The target is adenylate kinase from Clostridium tetani.

Target sequence: MNIILLGPPGAGKGTQAKLISEKYSIPHISTGDIFRKNISNKTPLGMEAKSYMDKGQLVPDELTIEIVKDRLGEEDCKNGFLLDGFPRTVKQAEALDEFLQNKSSKTDAALLIDVPQELILERMTGRRVCGECGASYHIKFITPKTEGVCDLCGGKLVQRKDDTKETVLERLEVYSKQTQPLIEYYKNKNVLLALDGTKEKNEVFENISNVLGAIN

Starting minibinder: MFDFDDFKEVLEELGFEIYHEMEKQYGLTQLKVKKTEDPDETYTLFLQDDDDDDDDDDEPNLHLTIENPKGEIYEAKARSYKQALEAFLEFQ

Folding the sequences together gives this model.
């Protein structure tokens, strides 16, 4: 089962990705992880990508597509994958679908975890993290035992710089501009599955499981 | 909070010069640093944030890859940029 994961920051994609990956025994794959592993293993594709990074340049789309295709051809992907952070453009989505078609496969689902902007703002602006160990909390939803103090290490809880209202709104605008064409692409392919991400995490996962279980 | 800007600032305070930074792409950031007192001692750091949303578990979500002057690779997982800095300093 080949799944593309879509959703704004703060939608709960990471939580659902773990549950999906475990249920269907498919790897959760991010594009950044692909780059990092290829660079650390000094593969030809990794070294080519690194040459662009060393120059402060964006890795070309053709190279990014090639390195993703190479990852998806590995043994752990034989029963499918959950791909996160790729595609980011319609051109990349078309290249992925062509690759899968050439392997007598397809994108089975593009999962969109949909959350209204007001709830994203509440989730992200209320997030607190331990400055020492990185443990995550929320002023309303995941409160520590002692206000402002990490339960794990006793460090001070702080707001991330990018969790301010202004910054979150900018991230949402960038997401919307980048992702809307992808949503339209996958809708036109009849593989877009929109899920209500406002529900409790286990209910969201149950709904995901139901829609994925209906795919033939 | 000890963020990526603080990570860079402390590296410079500890005698490393940041002479190259790649802006984040696909969650991956690259830094190149050298020791001020030994400019031939250069390091390439890759920092990847695997999680951009909500996470209620205790698993590390920051991956650090370090290439030393000899081209040898060291990798570490961290929950914060402070832990990533500590991992880099221990690799020294």
């Amino acid at each position: 089962m080949n799944i593309i994961l879509l959703g704004p920051p703060g939608a709960g994609k990471g939580t659902q990705a773990k549950l999906i990956s475990e249920k269907y025994s498919i790897p959760h794959i991010s594009t950044g992880d692909i780059f990092r592993k290829n660079i650390s293993n000094k593969t030809p594709l990794g070294m080519e990508a690194k040459s662009y990074m060393d120059k402060g340049q964006l890795v070309p789309d053709e190279l990014t597509i090639e390195i993703v295709k190479d990852r998806l051809g590995e043994e752990d992907c034989k029963n499918g994958f959950l791909l996160d952070g790729f595609p980011r453009t319609v051109k990349q989505a078309e290249a992925l679908d062509e690759f899968l078609q050439n392997k007598s496969s397809k994108t089975d689902a593009a999962l969109l975890i949909d959350v209204p902007q007001e709830l994203i703002l509440e989730r992200m602006t209320g997030r607190r993290v331990c400055g020492e160990c990185g443990a995550s909390y929320h002023i309303k939803f995941i409160t520590p035992k002692t206000e402002g103090v990490c339960d794990l290490c006793g460090g001070k809880l702080v707001q991330r710089k990018d969790d301010t209202k202004e910054t979150v709104l900018e991230r949402l605008e960038v997401y919307s501009k980048q992702t809307q064409p992808l949503i339209e692409y996958y809708k036109n392919k009849n593989v877009l599955l929109a899920l209500d991400g406002t529900k409790e995490k286990n209910e969201v996962f149950e709904n995901i499981s139901n829609v994925l279980g209906a795919i033939n | 909070m000890f963020d990526f800007d603080d990570f860079k600032e402390v590296l410079e305070e500890l005698g490393f010069e940041i002479y190259h930074e790649m802006e984040k792409q696909y969650g991956l950031t690259q830094l190149k640093v050298k020791k001020t007192e030994d400019p031939d001692e250069t390091y390439t750091l890759f920092l990847q944030d695997d999680d951009d949303d909500d996470d209620d578990d205790d698993e590390p979500n920051l991956h650090l890859t370090i290439e030393n002057p000899k081209g040898e690779i060291y990798e570490a997982k961290a929950r914060s940029y402070k832990q990533a800095l500590e991992a880099f300093l221990e690799f020294q």

All structures and effects on binding described here are computer predictions, not measurements.

What happens when the binder takes Gln25 to Ile in a loop and Gln48 to Thr in strand 3? The variant ranks about level with the start, which remains the working design. Ile25 gives up the hydrogen bonds to the backbone of target Gln57 and Val59. Thr48 loses those to target Ser30 and Arg36 but still lies against Gly32 and Asp33. The pose also shifts, so new contacts elsewhere may offset the losses.

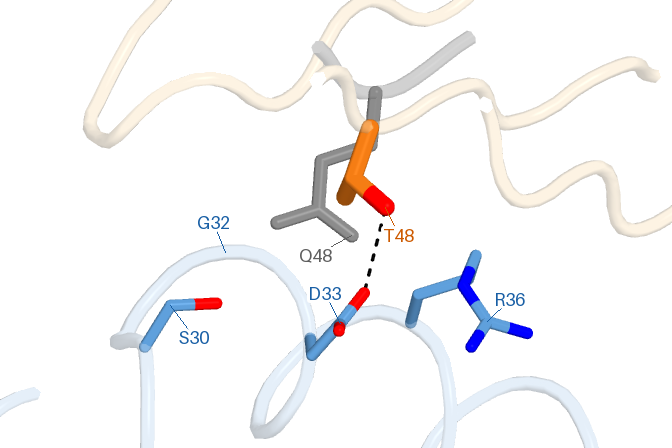
Gln48 to Thr, with the old side chain in gray, the new one in orange, and target Ser30, Gly32, Asp33 and Arg36 in blue. Each close-up shows one of several predicted models, with close polar atoms joined by dashes; the discussion ignores those that don't recur across predictions.

What does Asp51 to Glu do in the binder's acidic loop? Computed binding hardly moves, and the edit is not kept. Asp51 has no steady partner, while the longer Glu reaches target Arg88 to form a salt bridge. Meanwhile binder Gln48 loses its hydrogen bond to target Arg36, which may cancel the gain.

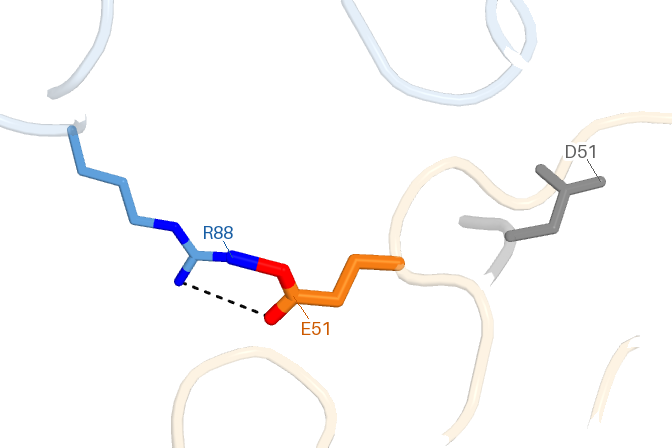
Asp51 to Glu beside target Arg88, with the old binder laid onto the new pose.

And if Asp51 to Glu comes with Ser80 to Ile, in the loop before helix 2? This pair comes out slightly ahead in the prediction and becomes the working design. Glu51 again pairs with target Arg88. Ile80 trades serine's hydrogen bond to the backbone of target Glu132 for packing against Glu132 and Gly134. Since Glu51 alone is neutral, Ile80 appears to make the difference, perhaps because a side chain larger than Ser suits this target loop.

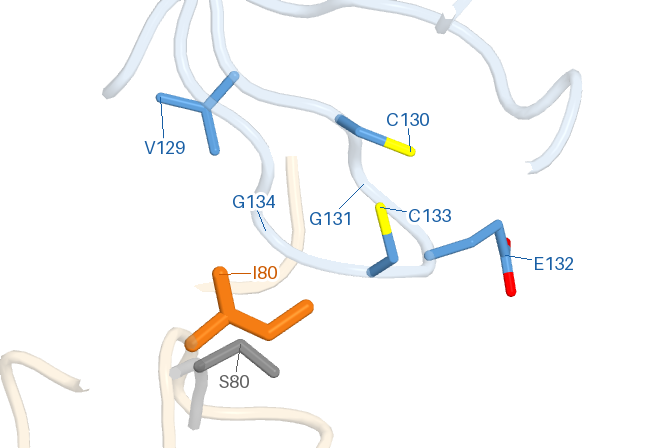
Ser80 to Ile beside target residues Val129 through Gly134.

How does the binder fare with Glu9 to Arg in helix 1, Met22 to Ser in a loop and Ala78 to Gly in strand 5? It ranks better, and all three edits are carried forward. The contacts do not explain why. Positions 9 and 78 have no steady target contact before or after, and Ser22 only grazes target Met53, against which Met22 was packed. No single edit can take the credit.

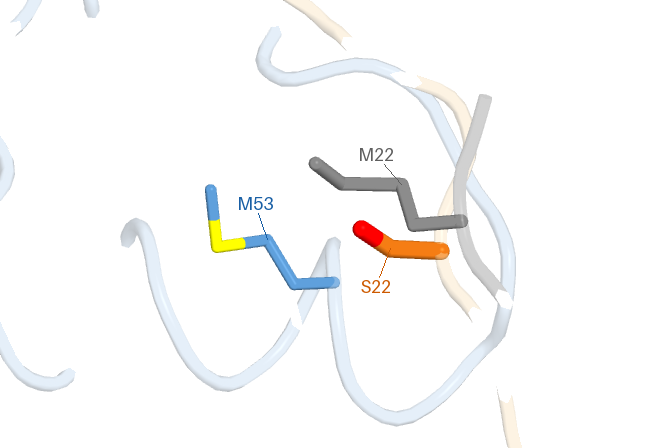
Met22 to Ser beside target Met53.

What follows from Met1 to Gly at the binder's tip, His63 to Tyr in strand 4 and Tyr81 to Glu in helix 2? The set is predicted to be tolerated, without gain, so the working design stays. Gly1 gives up packing against target Val129, Val158 and Arg160, but its backbone hydrogen bonds to Arg160 and Asp162, possibly an even trade. Tyr63 rests on target Arg36 as His did, and position 81 has no steady partner either way.

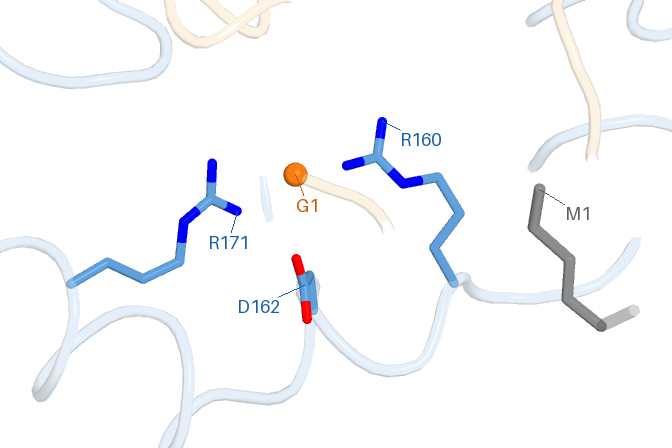
Met1 to Gly near target Arg160, Asp162 and Arg171, with the old binder laid onto the new pose.

Where do the loop edits Tyr26 to Thr and Ile80 to Lys leave the binder? It scores far below the working design, and both are dropped. Tyr26 lies among target Thr31, Phe35, Thr64 and Arg88 and hydrogen bonds to Gln92. The much smaller Thr touches target Phe35 and Val59 and bonds through its backbone to Thr31 and Gly32, but no longer reaches Thr64, Arg88 or Gln92. Lys80 contacts target Cys133 in place of Glu132 and Gly134. Losing the aromatic ring is a plausible cause, though the two edits are not separated.

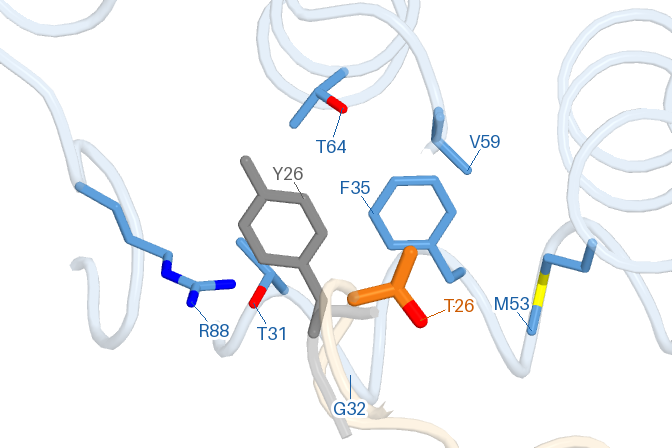
Tyr26 to Thr among target Thr31, Gly32, Phe35, Met53, Val59, Thr64 and Arg88.

What about Ile80 to Gln together with Gln83 to Phe in helix 2? The ranking is essentially unchanged, and neither edit is adopted. Gln80 replaces isoleucine's packing with hydrogen bonds to the backbone of target Gly131 and Glu132, while Phe83 loses the bond to the backbone of target Cys133. This target loop seems to accept a polar partner at binder position 80 as well as a nonpolar one.

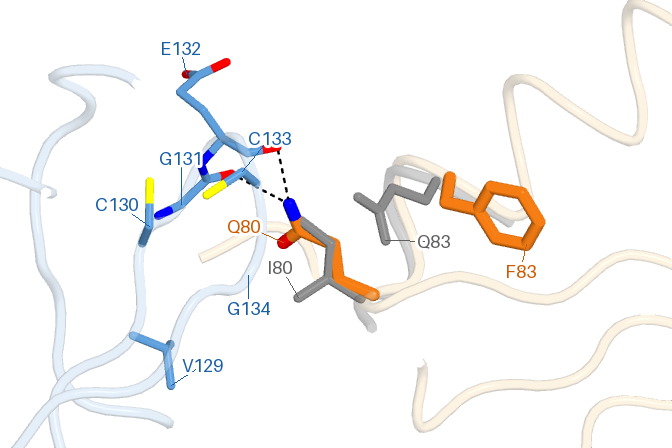
Ile80 to Gln and Gln83 to Phe beside target residues Val129 through Gly134.

Does Glu23 to Pro, in the binder loop that carries Tyr26, change anything? Computed binding goes up slightly, making this the working design. Glu23 only brushes target Leu58, whereas the proline ring packs against Gly56 and Leu58, and binder Ser22 now settles onto target Met53. A compact nonpolar ring probably suits this patch better than a carboxylate, and it may also stiffen the loop.

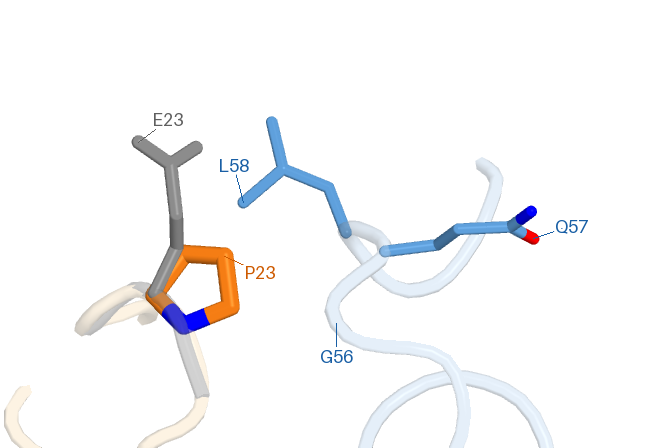
Glu23 to Pro beside target Gly56, Gln57 and Leu58.

What comes of Glu67 to Asp in strand 4, combined with Ile80 to Ser? The variant ranks worse and is set aside. Asp67 keeps the charge but falls short of the salt bridge to target Lys42, and Ser80 only skims the target loop where Ile was packed. Binder Asp54 also loses hydrogen bonds to the backbone of target Gly12, Lys13 and Gly14. Shorter reach at either edited position could contribute, as could that indirect loss.

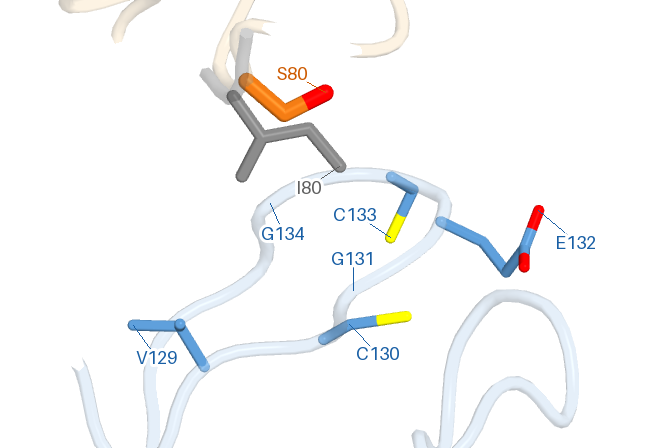
Ile80 to Ser beside target residues Val129 through Gly134.

How does the binder's acidic loop respond to Asp54 to His? The edit is predicted to be tolerated, with no advantage, so Asp stays. The Asp hydrogen bonds to the target backbone from Gly12 through Thr15, a glycine-rich stretch of the kind that cradles negative groups. His merely leans on target Gly14. The contacts do not explain why losing this network costs so little.

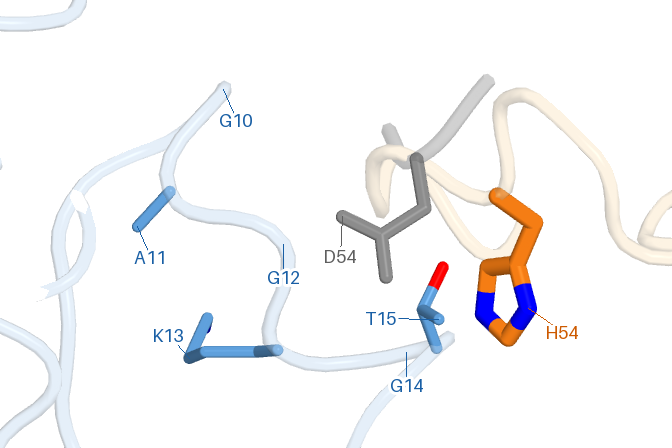
Binder Asp54 to His beside target residues Gly10 through Thr15.

What if Asp58 to Tyr in the acidic loop accompanies His63 to Tyr? The variant scores about even with the working design and is not kept. Tyr58 gains a contact with target Gly14 where Asp had no steady partner, and Tyr63 preserves the packing against target Arg36. Elsewhere, binder Tyr26 loses its hydrogen bond to target Gln92, which suggests that this bond is not essential.

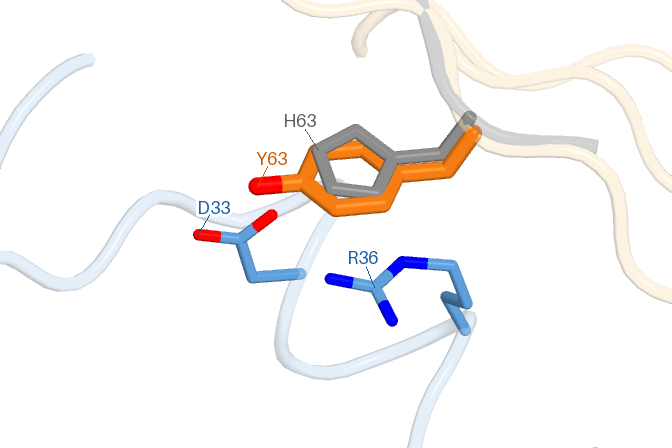
His63 to Tyr beside target Asp33 and Arg36.

How do Thr65 to Val in strand 4 and Lys77 to Glu in strand 5 play out? They are predicted to be slightly advantageous, and both join the working design. Thr65 scarcely meets target Arg36 and Ser40, while Val, with a methyl in place of the hydroxyl, packs against both. Position 77 has no steady target contact in either form. Closer packing is a plausible explanation, but an effect of the charge reversal cannot be excluded.

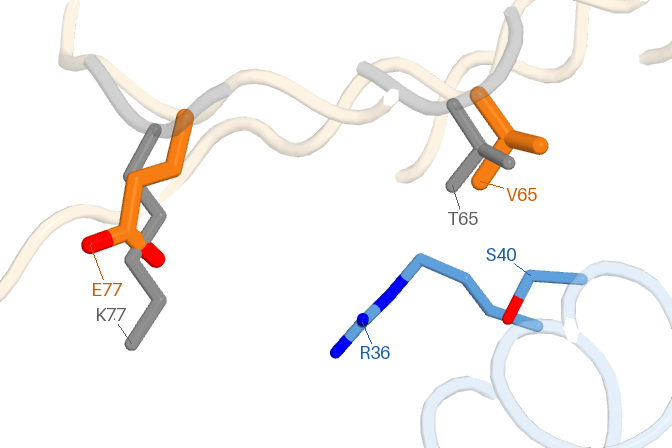
Thr65 to Val and Lys77 to Glu, with target Arg36 and Ser40.

What is the effect of three loop edits, Asp3 to Tyr, Asp55 to Glu and Asp56 to Phe? Computed binding stays about the same, and the working design stands. Tyr3 exchanges a salt bridge with target Lys161 for a hydrogen bond to its backbone, keeping the packing. Glu55 gains a backbone hydrogen bond to target Ser136, while Phe56 loses the bond to target Thr15 and hardly reaches Ser136 and Ile142. These changes may balance out.

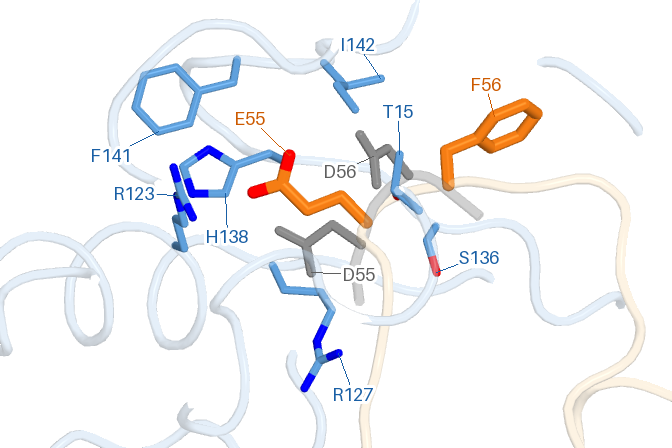
Asp55 to Glu and Asp56 to Phe, with target residues including Thr15, Arg127, Ser136 and Ile142.

And Asp54 to Asn in the binder, which keeps the shape but removes the charge? It comes out neither ahead nor behind in the prediction and is not retained. Like His, Asn gives up the hydrogen bonds to target Gly12 through Thr15 and rests against Gly14. The network thus seems to need the carboxylate, although the ranking does not seem to need the network.

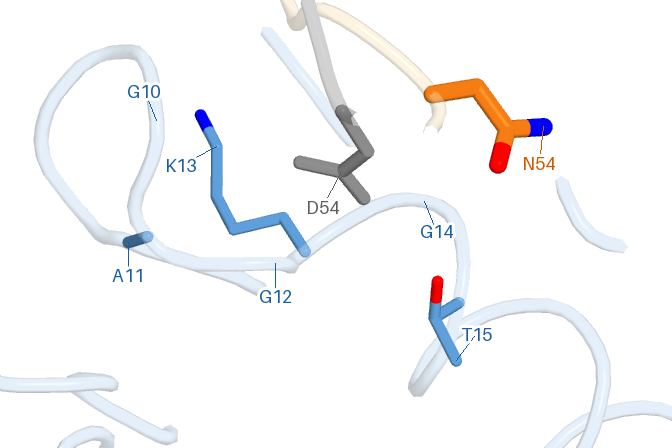
Binder Asp54 to Asn beside target residues Gly10 through Thr15.

Where does a variant with Gln48 to His and Ile80 to Thr land? It ranks alongside the working design, which is left as it is. His48 keeps glutamine's packing against target Gly32 and Arg36 and its hydrogen bond to Arg36, and touches Asp33 without bonding to it. Thr80 makes only glancing contact with target Cys130 through Gly134, so close packing there appears dispensable, at least in this combination.

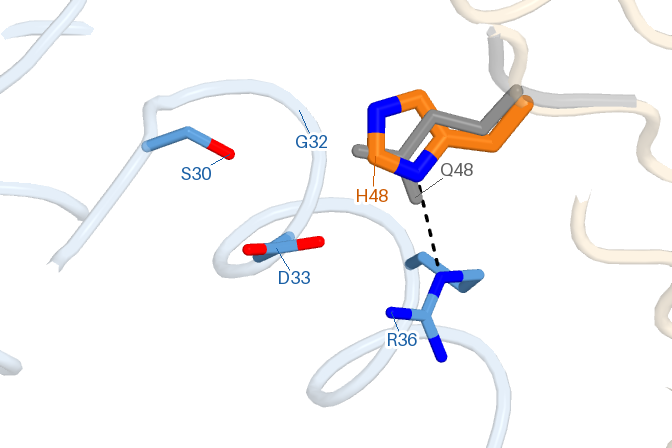
Gln48 to His beside target Ser30, Gly32, Asp33 and Arg36.

What do Met1 to Gly, Phe2 to Leu and Asp55 to Pro do together? They leave computed binding roughly where it is, and none is carried forward. Gly1 loses methionine's contacts, but Leu2 packs against target Gly131 and Val158, where Phe had no steady contact. Pro55 lies against target Arg123 and Arg127 and bonds through its backbone to Ser136, a closer fit than Asp made. The new packing may make up for Met1.

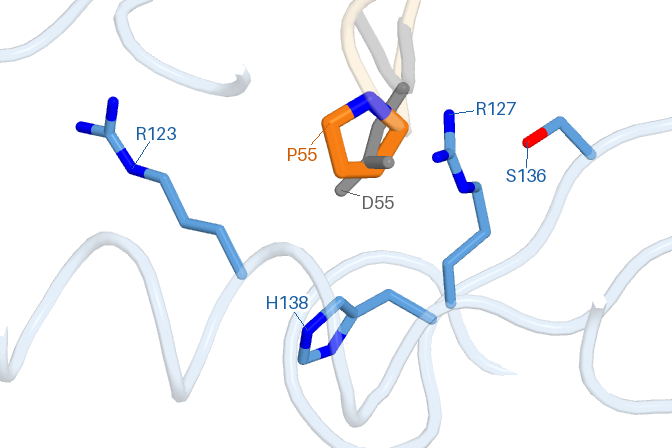
Asp55 to Pro beside target Arg123, Arg127, Ser136 and His138.

What happens with Lys32 to Glu in strand 2 and Asp52 to Asn in the acidic loop? The variant scores about the same and is not adopted. Glu32 removes a like-charge pairing with target Lys50 but turns the salt bridge with target Asp54 into another such pairing. Asn52 gives up a salt bridge with target Lys13, escapes repulsion from target Asp84, and hydrogen bonds to both. Each edit removes both an attraction and a repulsion, which may help explain the tie.

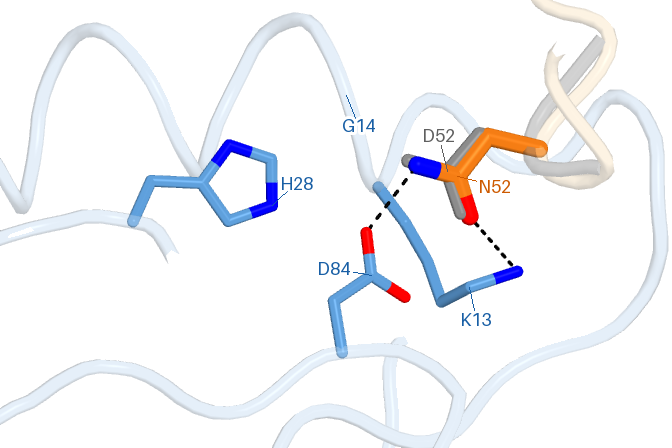
Asp52 to Asn beside target Lys13, Gly14, His28 and Asp84.

The best design overall carries Glu9 to Arg, Met22 to Ser, Glu23 to Pro, Asp51 to Glu, Thr65 to Val, Lys77 to Glu, Ala78 to Gly and Ser80 to Ile. It ranks far better than the start, and its interface is predicted with confidence.

Final sequence: MFDFDDFKRVLEELGFEIYHESPKQYGLTQLKVKKTEDPDETYTLFLQDDEDDDDDDDEPNLHLVIENPKGEIYEAEGRIYKQALEAFLEFQ

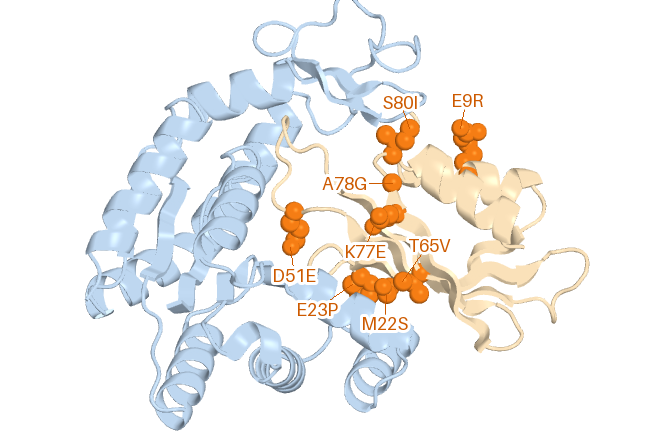
The final complex, with the target in pale blue, the binder in pale orange and the side chains that differ from the start as orange spheres.

So what does this target want from a binder? The predictions favor a large aromatic side chain at binder position 26, where Tyr lies among target Thr31, Phe35, Thr64 and Arg88, supported by Pro23 against target Gly56 and Leu58. On the binder's strands, they favor Leu28 and Phe46 over target Met53, a small nonpolar Val65 against target Arg36 and Ser40, and an acid at 67 long enough to reach target Lys42. Position 48 accepts Gln, His or Thr, all able to hydrogen bond near target Asp33 and Arg36, and position 63 accepts either a His or a Tyr ring. At position 80, Ile is slightly favored over Ser, with Gln and Thr tolerated in the combinations tried.

The binder's acidic loop pairs with target Lys13, Arg88, Arg127, Arg160 and Arg171, yet the predictions tolerate losing a charge at several of its positions, and an added salt bridge alone brings no gain. What they disfavor is Thr26 with Lys80, by a wide margin, and Asp67 with Ser80. Both results come from paired edits, but they suggest avoiding shorter side chains at 26 and 67, where the longer ones already reach their partners.